Our target, a MoaD/ThiS family protein from a Planctomycetaceae bacterium, possibly a single domain of it: MQLKIRYETLLKRAAGVARQSIDVAETQDVRDIVGELASQANNKVRSMLVDAAGNMQPSLLIFVNDCQVNASDSCPLSDGDEITLMSPISGG

Our starting antibody Fv: VH: DVQLQESGPGLVKPSQSLSLTCTVTGYSITDNYLVNWIRQFPGNELEWMGYILYSGLYNYNPSLKSRISITRDTSKNQFFLQLNPVTTEDTATYYCARLDLEDLSKGYWGQGTLVTVSA VL: DIKMTQSPSLMSASPGEKVTMTCSASSSVVYLYWYQQKPRSSPKPWIYLASGLASGVPARFSGSGSGTSYSLTISSMEAEDAATYYCQQGLGMRPTFGAGTKLEIK

Computed backbone of the complex, before any changes:
């Protein structure tokens, strides 16, 4: 499935782009997507998405389409979904 | 400087709908902000009801999500709360509060509006 | 839900005294805020991200803490500081408030 990724706030500035697309397996959920984005990202973006152990940053705000989701829950995705990622604070 | 003002009816009957408007005025250099709806009960307990971002991204308090709707009209700089149906337990002072996501030191609250739910 | 517990619920201080009040979270939090509220007024943002002073807050105020334990300190009490102070966790998933600490002047 193809997903749209939107970066906002400090995360947009660190990524240098506002949007990208990603192709992933249809069985992957939001946590899987954030992990994949972190693996491809520059150091600044990665530190805003995950900690040194690879766990998702608790400061990260995640929206699927328009509604905020809890990343600790399984959140299934569909083709064409838009994931918006925000970090109002720097990962450090 | 940013100012917020809540408006709407001060008295609502049980089983009806409560509708409030938050009007945001004043200069701001960003539209990266969210508006919270927060209420304070007669015993002073504060409860977060939900937020909407200027962009339309949102979240609701799970305890209210069957009854709440938060929307906005960016052309009027207005944000709306609807709670339906209401009971006397929804009697509270209702606030809208803005938080700038580009500068978390910048938070703004309205004066609040008392809503009494009574037969 | 993350429960926020404030202590004490009521305290008083004389002018010039150092004041410290606490806010505990039932689990670790990232976004921690303090608000000052006076009678017949809305809450005012006071401290953001545990330790940052909101615009217009006097320098005698400070905030500290991380994880589950936070505090607000007034280095030297002034009469205008008499108010109820609330802590709040969360920016995103379900913000919650403490019950408040009422601070009175002696």

The site spans target strand residues Arg6, Glu8, Leu61, Phe63, Thr84 and Met86, helical Arg13, and loop residues Thr9, Pro58 to Leu60, Asp66 to Asn70, Pro88 and Ile89. Antibody residues carry HC for heavy chain or LC for light chain, numbered sequentially along each; all others are the target's. Every structure and outcome here is computed, with nothing measured.

At the outset, HC CDR-H2 lies against Phe63 and Asp66 to Gln68, HC CDR-H3 reaches Arg13 and Pro88, and the LC loops cover Ser59, Leu61 and Ile89. Each step is compared with the parent sequence, meaning the best design so far.

We begin with HC L57P in CDR-H2 and LC G92Q in CDR-L3, and computed binding goes up. HC Pro57 keeps the leucine's contacts with Phe63 and Asp66, though not Thr84. LC Gly92 only grazed the target, whereas glutamine rests on Leu61 and hydrogen-bonds to the Pro58 backbone. Hydrogen bonds also appear from HC Ser55 to Glu8 and from the LC Leu91 backbone to Gln68. We cannot divide the credit, and both substitutions enter the parent sequence.

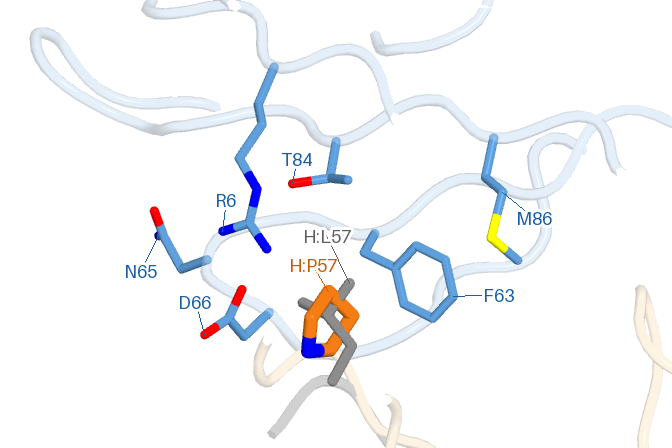
HC L57P near Phe63, Asp66 and Thr84, with the old side chain gray, the new one orange and target residues blue. Throughout, dashed lines are the polar contacts of just the one model drawn; a bond that most other predictions lack is treated as absent in the text.

Next, HC N32F in CDR-H1 with LC Y31R in CDR-L1 is predicted to bind far worse. HC Phe32 touches Thr9, as asparagine did. LC Tyr31 lay against Ser59, Pro88 and Ile89 and hydrogen-bonded to the Ser59 backbone; arginine retains only Ile89. A flexible, charged chain may replace that ring poorly, though either substitution could contribute. We keep neither.

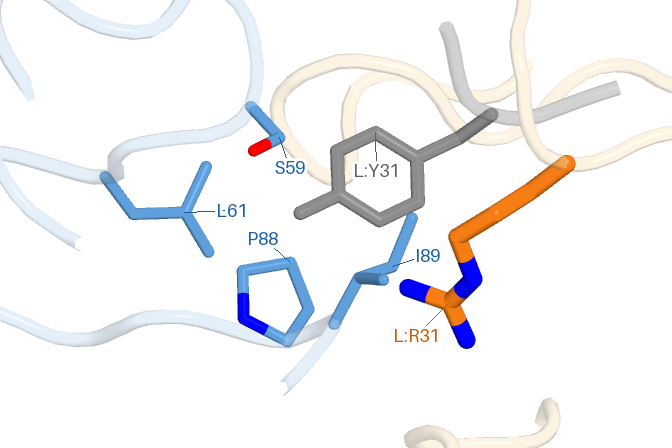
LC Y31R with Ser59, Pro88 and Ile89.

Combining the reversal HC P57L with LC V30S in CDR-L1 is expected to hurt badly. The leucine still meets Phe63 and Asp66, but the bond from HC Ser55 to Glu8 disappears. LC Ser30, smaller and more polar than valine, keeps Ser59 and loses Pro58. Either loss might matter, and the parent sequence stands.

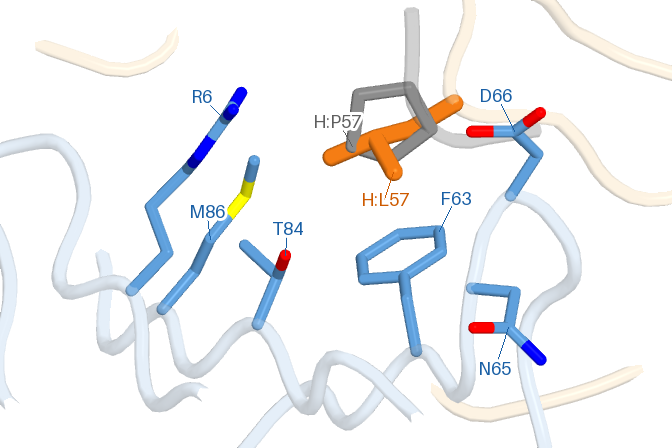
HC P57L near Phe63 and Asp66.

With HC E102D in CDR-H3, computed binding is essentially unchanged. The shorter aspartate still forms the salt bridge with Arg13, so either acid seems to reach. Glutamate stays.

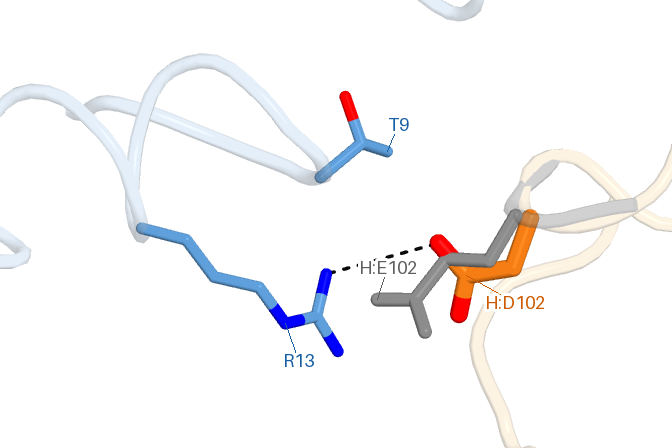
HC E102D with Thr9 and Arg13.

HC Y58E in CDR-H2 sends computed binding sharply down. The tyrosine lay against Asp66 and Cys67 while its backbone paired with those of Asp66 and Gln68. Glutamate preserves only the Asp66 backbone bond, and HC Ser55 lets go of Glu8. The ring probably helps seat this loop, and an acid beside Asp66 may be unwelcome too. We retain tyrosine.

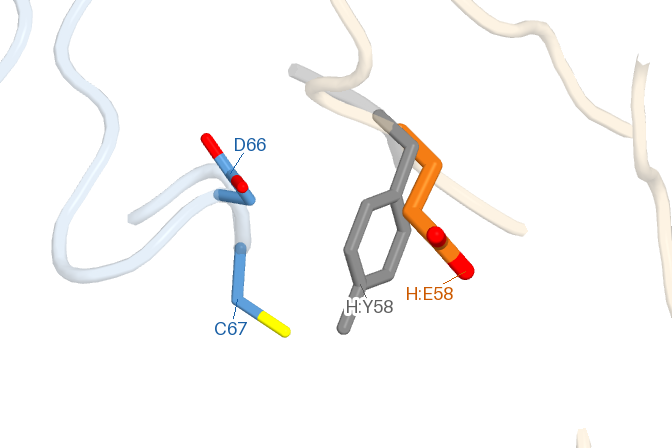
HC Y58E with Asp66 and Cys67.

One position along, HC N59S is predicted to bind better. Serine touches and hydrogen-bonds to Gln68 just as asparagine did, so the contacts do not explain the gain. Perhaps a smaller polar group fits more easily. It joins the parent sequence.

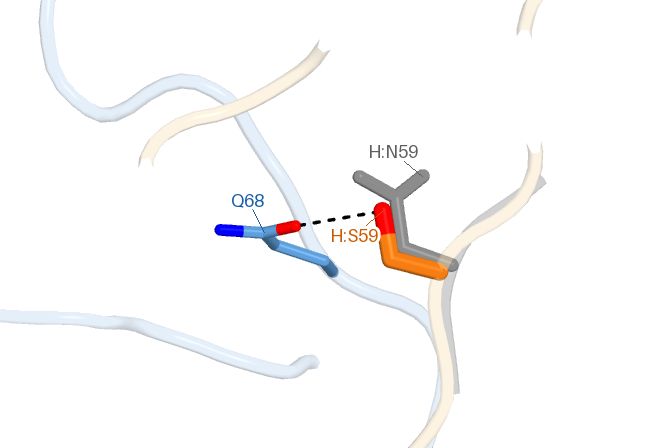
HC N59S beside Gln68.

The pair LC Y31T and LC Q92V is expected to hurt a great deal. Threonine makes no lasting contact where tyrosine held Ser59 and Pro88. Valine touches Leu61, Met86 and Pro88, but its side chain cannot supply glutamine's hydrogen bond to Pro58. The antibody shifts, and HC Tyr51 loses its bond to Gln68. The added nonpolar contact apparently does not compensate, and we discard both.

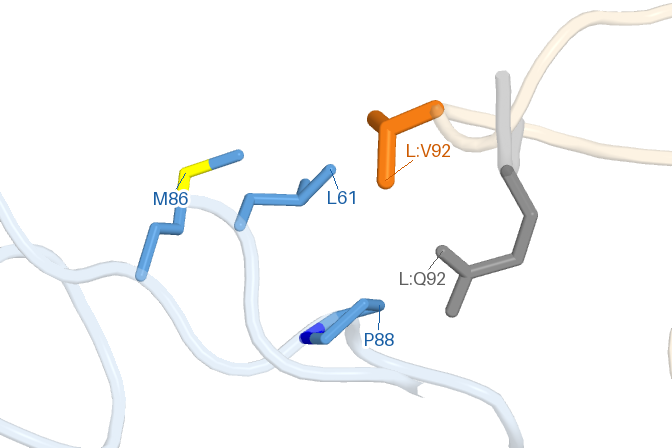
LC Q92V with Leu61, Met86 and Pro88, the old binder overlaid on the new pose.

For HC S55V with HC P57E, both in CDR-H2, computed binding falls steeply. The antibody cannot be placed reliably, so we have no new contacts to read. Chemically, valine lacks the hydroxyl that bonded to Glu8, and glutamate brings negative charge where proline touched Arg6, Phe63 and Asp66. Those are only possible causes, and neither substitution is kept.

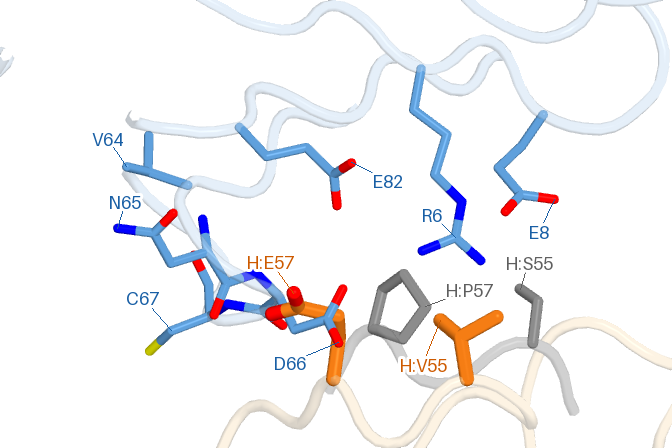
HC P57E and HC S55V near Arg6, Glu8 and Asp66, the variant overlaid on the earlier design's pose.

Now take HC G56L in CDR-H2 with HC L104V in CDR-H3, which is predicted to bind much worse. HC Leu56 only brushes Asp66, as glycine did, and its neighbor HC Pro57 loses that residue. The shorter HC Val104 gives up Pro88 and merely skims Ile89. The cause could be lost reach, a loop that needs glycine's flexibility, or both. The parent sequence stays.

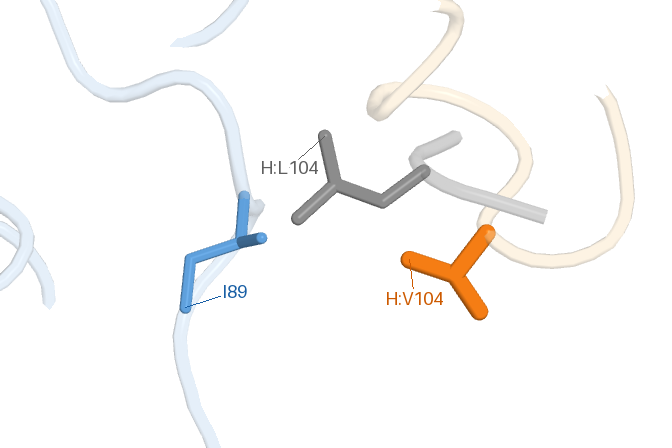
HC L104V with Ile89, the old binder overlaid on the new pose.

On its own, HC S55P is expected to hurt. Proline has no hydroxyl for Glu8 and makes only glancing contact there and at Arg6. Nearby contacts rearrange, with HC Pro57 trading Asp66 for Met86. This suggests that serine's hydrogen bond is useful, although proline also constrains the backbone. Serine remains.

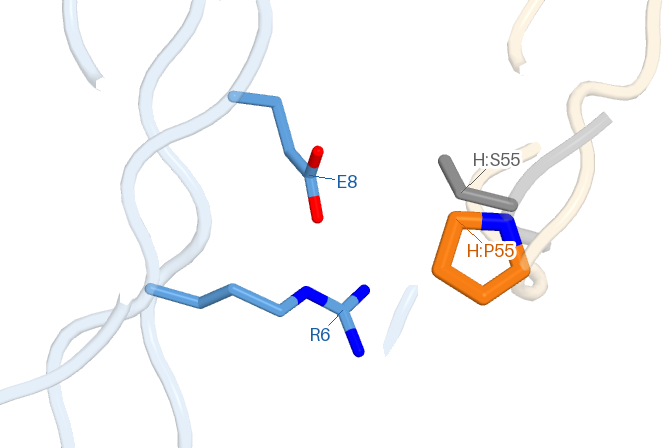
HC S55P with Arg6 and Glu8.

With LC P95G in CDR-L3, computed binding goes up. Neither residue has a persistent contact with the target, so any explanation is indirect: glycine may let the loop settle more comfortably. We carry it forward.

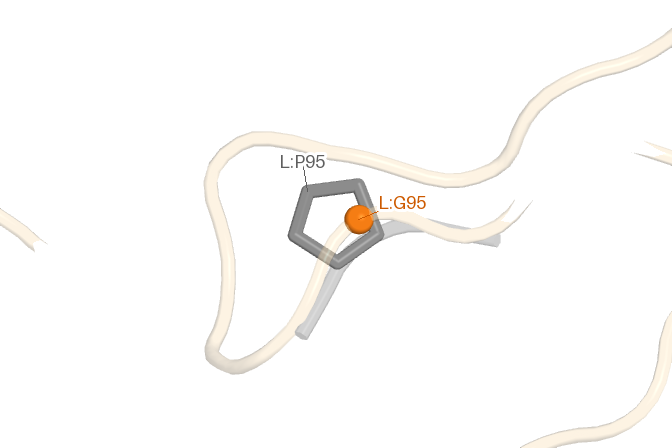
LC P95G, with no target residue close enough to draw.

Together, HC S55D and HC Y58A are predicted to bind far worse. Aspartate gains a salt bridge with Arg6, but puts a negative charge beside Glu8, serine's former partner. Alanine preserves the backbone bonds to Asp66 and Gln68 while losing the ring's contacts with Asp66 and Cys67. Repulsion and lost packing are both plausible, and we adopt neither substitution.

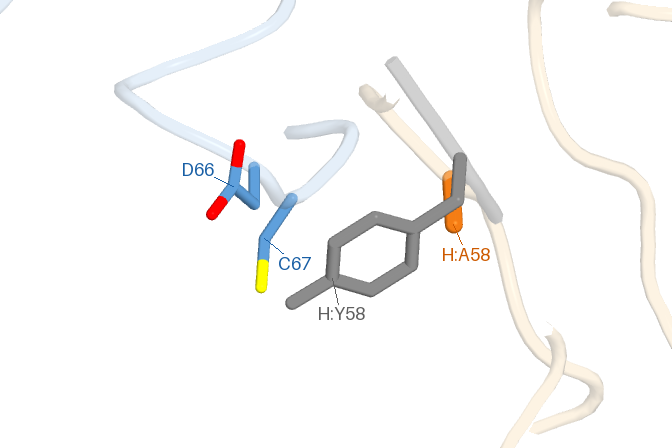
HC Y58A with Asp66 and Cys67.

HC P57K brings computed binding down. Lysine still touches Phe63, Asp66 and Thr84, as proline does in the current parent sequence, but sets a positive charge near Arg6. The bond from HC Ser55 to Glu8 goes again, as it did with leucine here, hinting that proline shapes the loop for it. We keep proline.

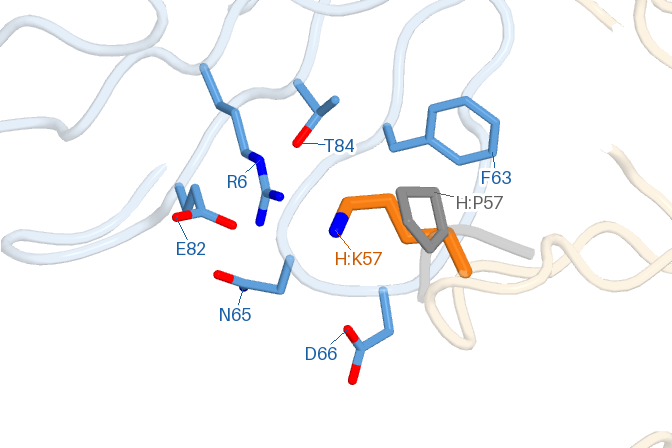
HC P57K with Arg6, Phe63, Asp66 and Thr84.

HC N32E leaves computed binding about level. Glutamate keeps Thr9 and adds salt bridges with Lys12 and Arg13, while HC Tyr54 gains a hydrogen bond to Glu8. However, HC Leu104 loses Pro88, and LC Val30 loses Pro58 and Ser59. Gains and losses may cancel, and asparagine stays.

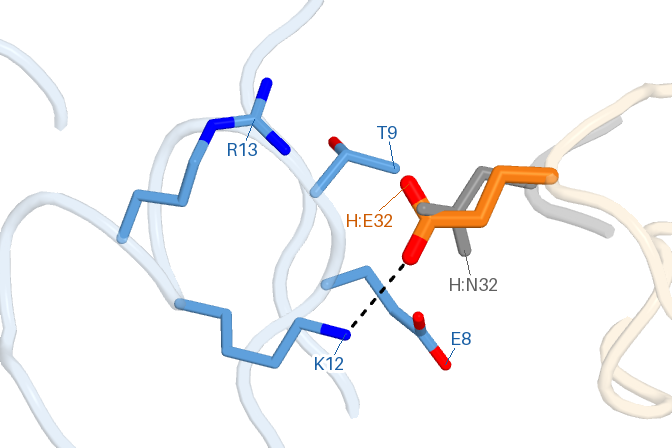
HC N32E with Thr9, Lys12 and Arg13.

We then try HC S59F, which is expected to hurt severely. Phenylalanine touches Gln68 but cannot make the hydrogen bond that serine and asparagine both offered, and HC Pro57 loses Asp66. A small polar residue seems to suit this spot, so serine is retained.

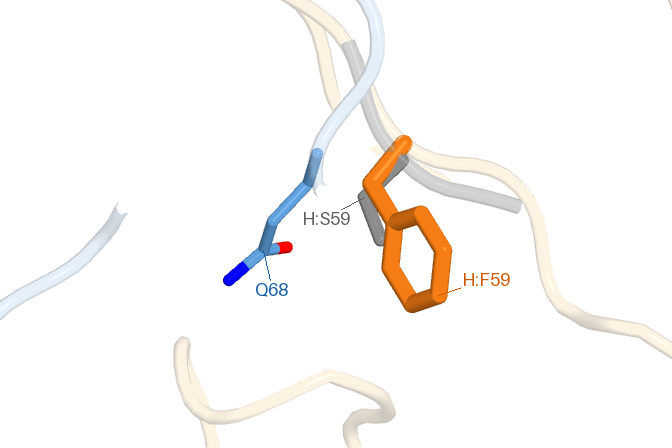
HC S59F beside Gln68.

LC Y31G is predicted to bind worse. Glycine loses the bond to the Ser59 backbone and the contacts with Ser59 and Pro88. LC Leu91 moves from Leu61 to Pro88, which HC Leu104 no longer touches. This single substitution supports a real role for the tyrosine, which we keep.

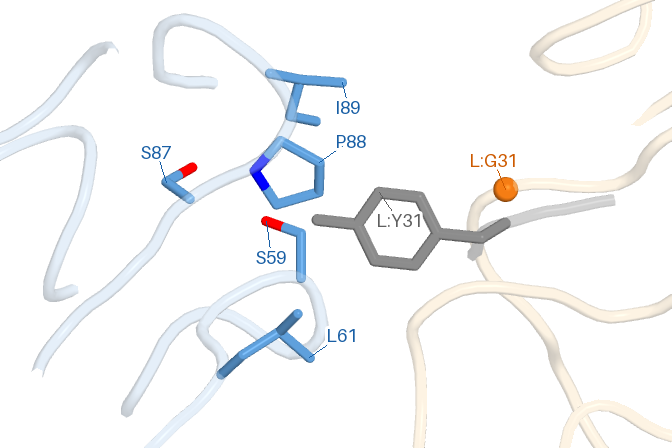
LC Y31G with Ser59, Leu61 and Pro88.

The best design carries HC L57P, HC N59S, LC G92Q and LC P95G. It is predicted to bind far better than the start, with a confidently modelled interface.

Its sequence: VH: DVQLQESGPGLVKPSQSLSLTCTVTGYSITDNYLVNWIRQFPGNELEWMGYILYSGPYSYNPSLKSRISITRDTSKNQFFLQLNPVTTEDTATYYCARLDLEDLSKGYWGQGTLVTVSA VL: DIKMTQSPSLMSASPGEKVTMTCSASSSVVYLYWYQQKPRSSPKPWIYLASGLASGVPARFSGSGSGTSYSLTISSMEAEDAATYYCQQGLQMRGTFGAGTKLEIK

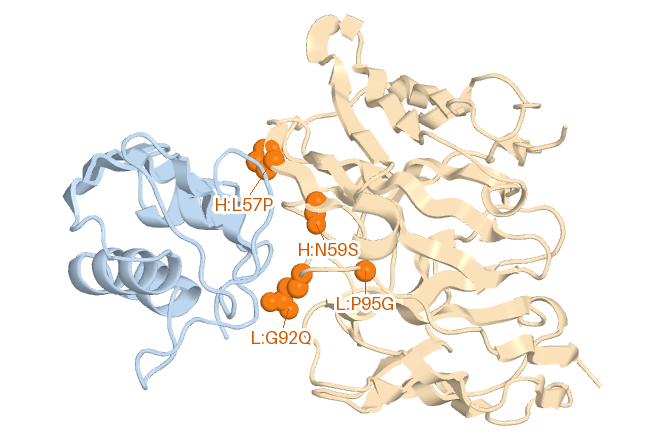
The final complex, target pale blue and binder pale orange, with side chains that differ from the start as orange spheres.

So what does this target want? In CDR-H2, the predictions favor HC Ser55 offering a hydroxyl to Glu8, compact HC Pro57 against Phe63, HC Tyr58 lying along Asp66 and Cys67, and a small hydrogen-bonding residue, HC Ser59, at Gln68. Opposite Arg13, either acid serves at HC position 102. On the other side, they favor LC Tyr31 over Ser59 and Pro88, with LC Gly95 away from the contact surface. They also lean toward LC Gln92 bonding to the Pro58 backbone, nonpolar LC Val30 and HC Leu104, and flexible HC Gly56, though these were only changed in pairs.

The predictions argue against removing the rings of HC Tyr58 or LC Tyr31, giving up the hydrogen bonds to Glu8 and Gln68, or placing like charges beside Arg6, Glu8 or Asp66. Extra salt bridges bring no computed gain in these designs, where they come with the loss of existing contacts.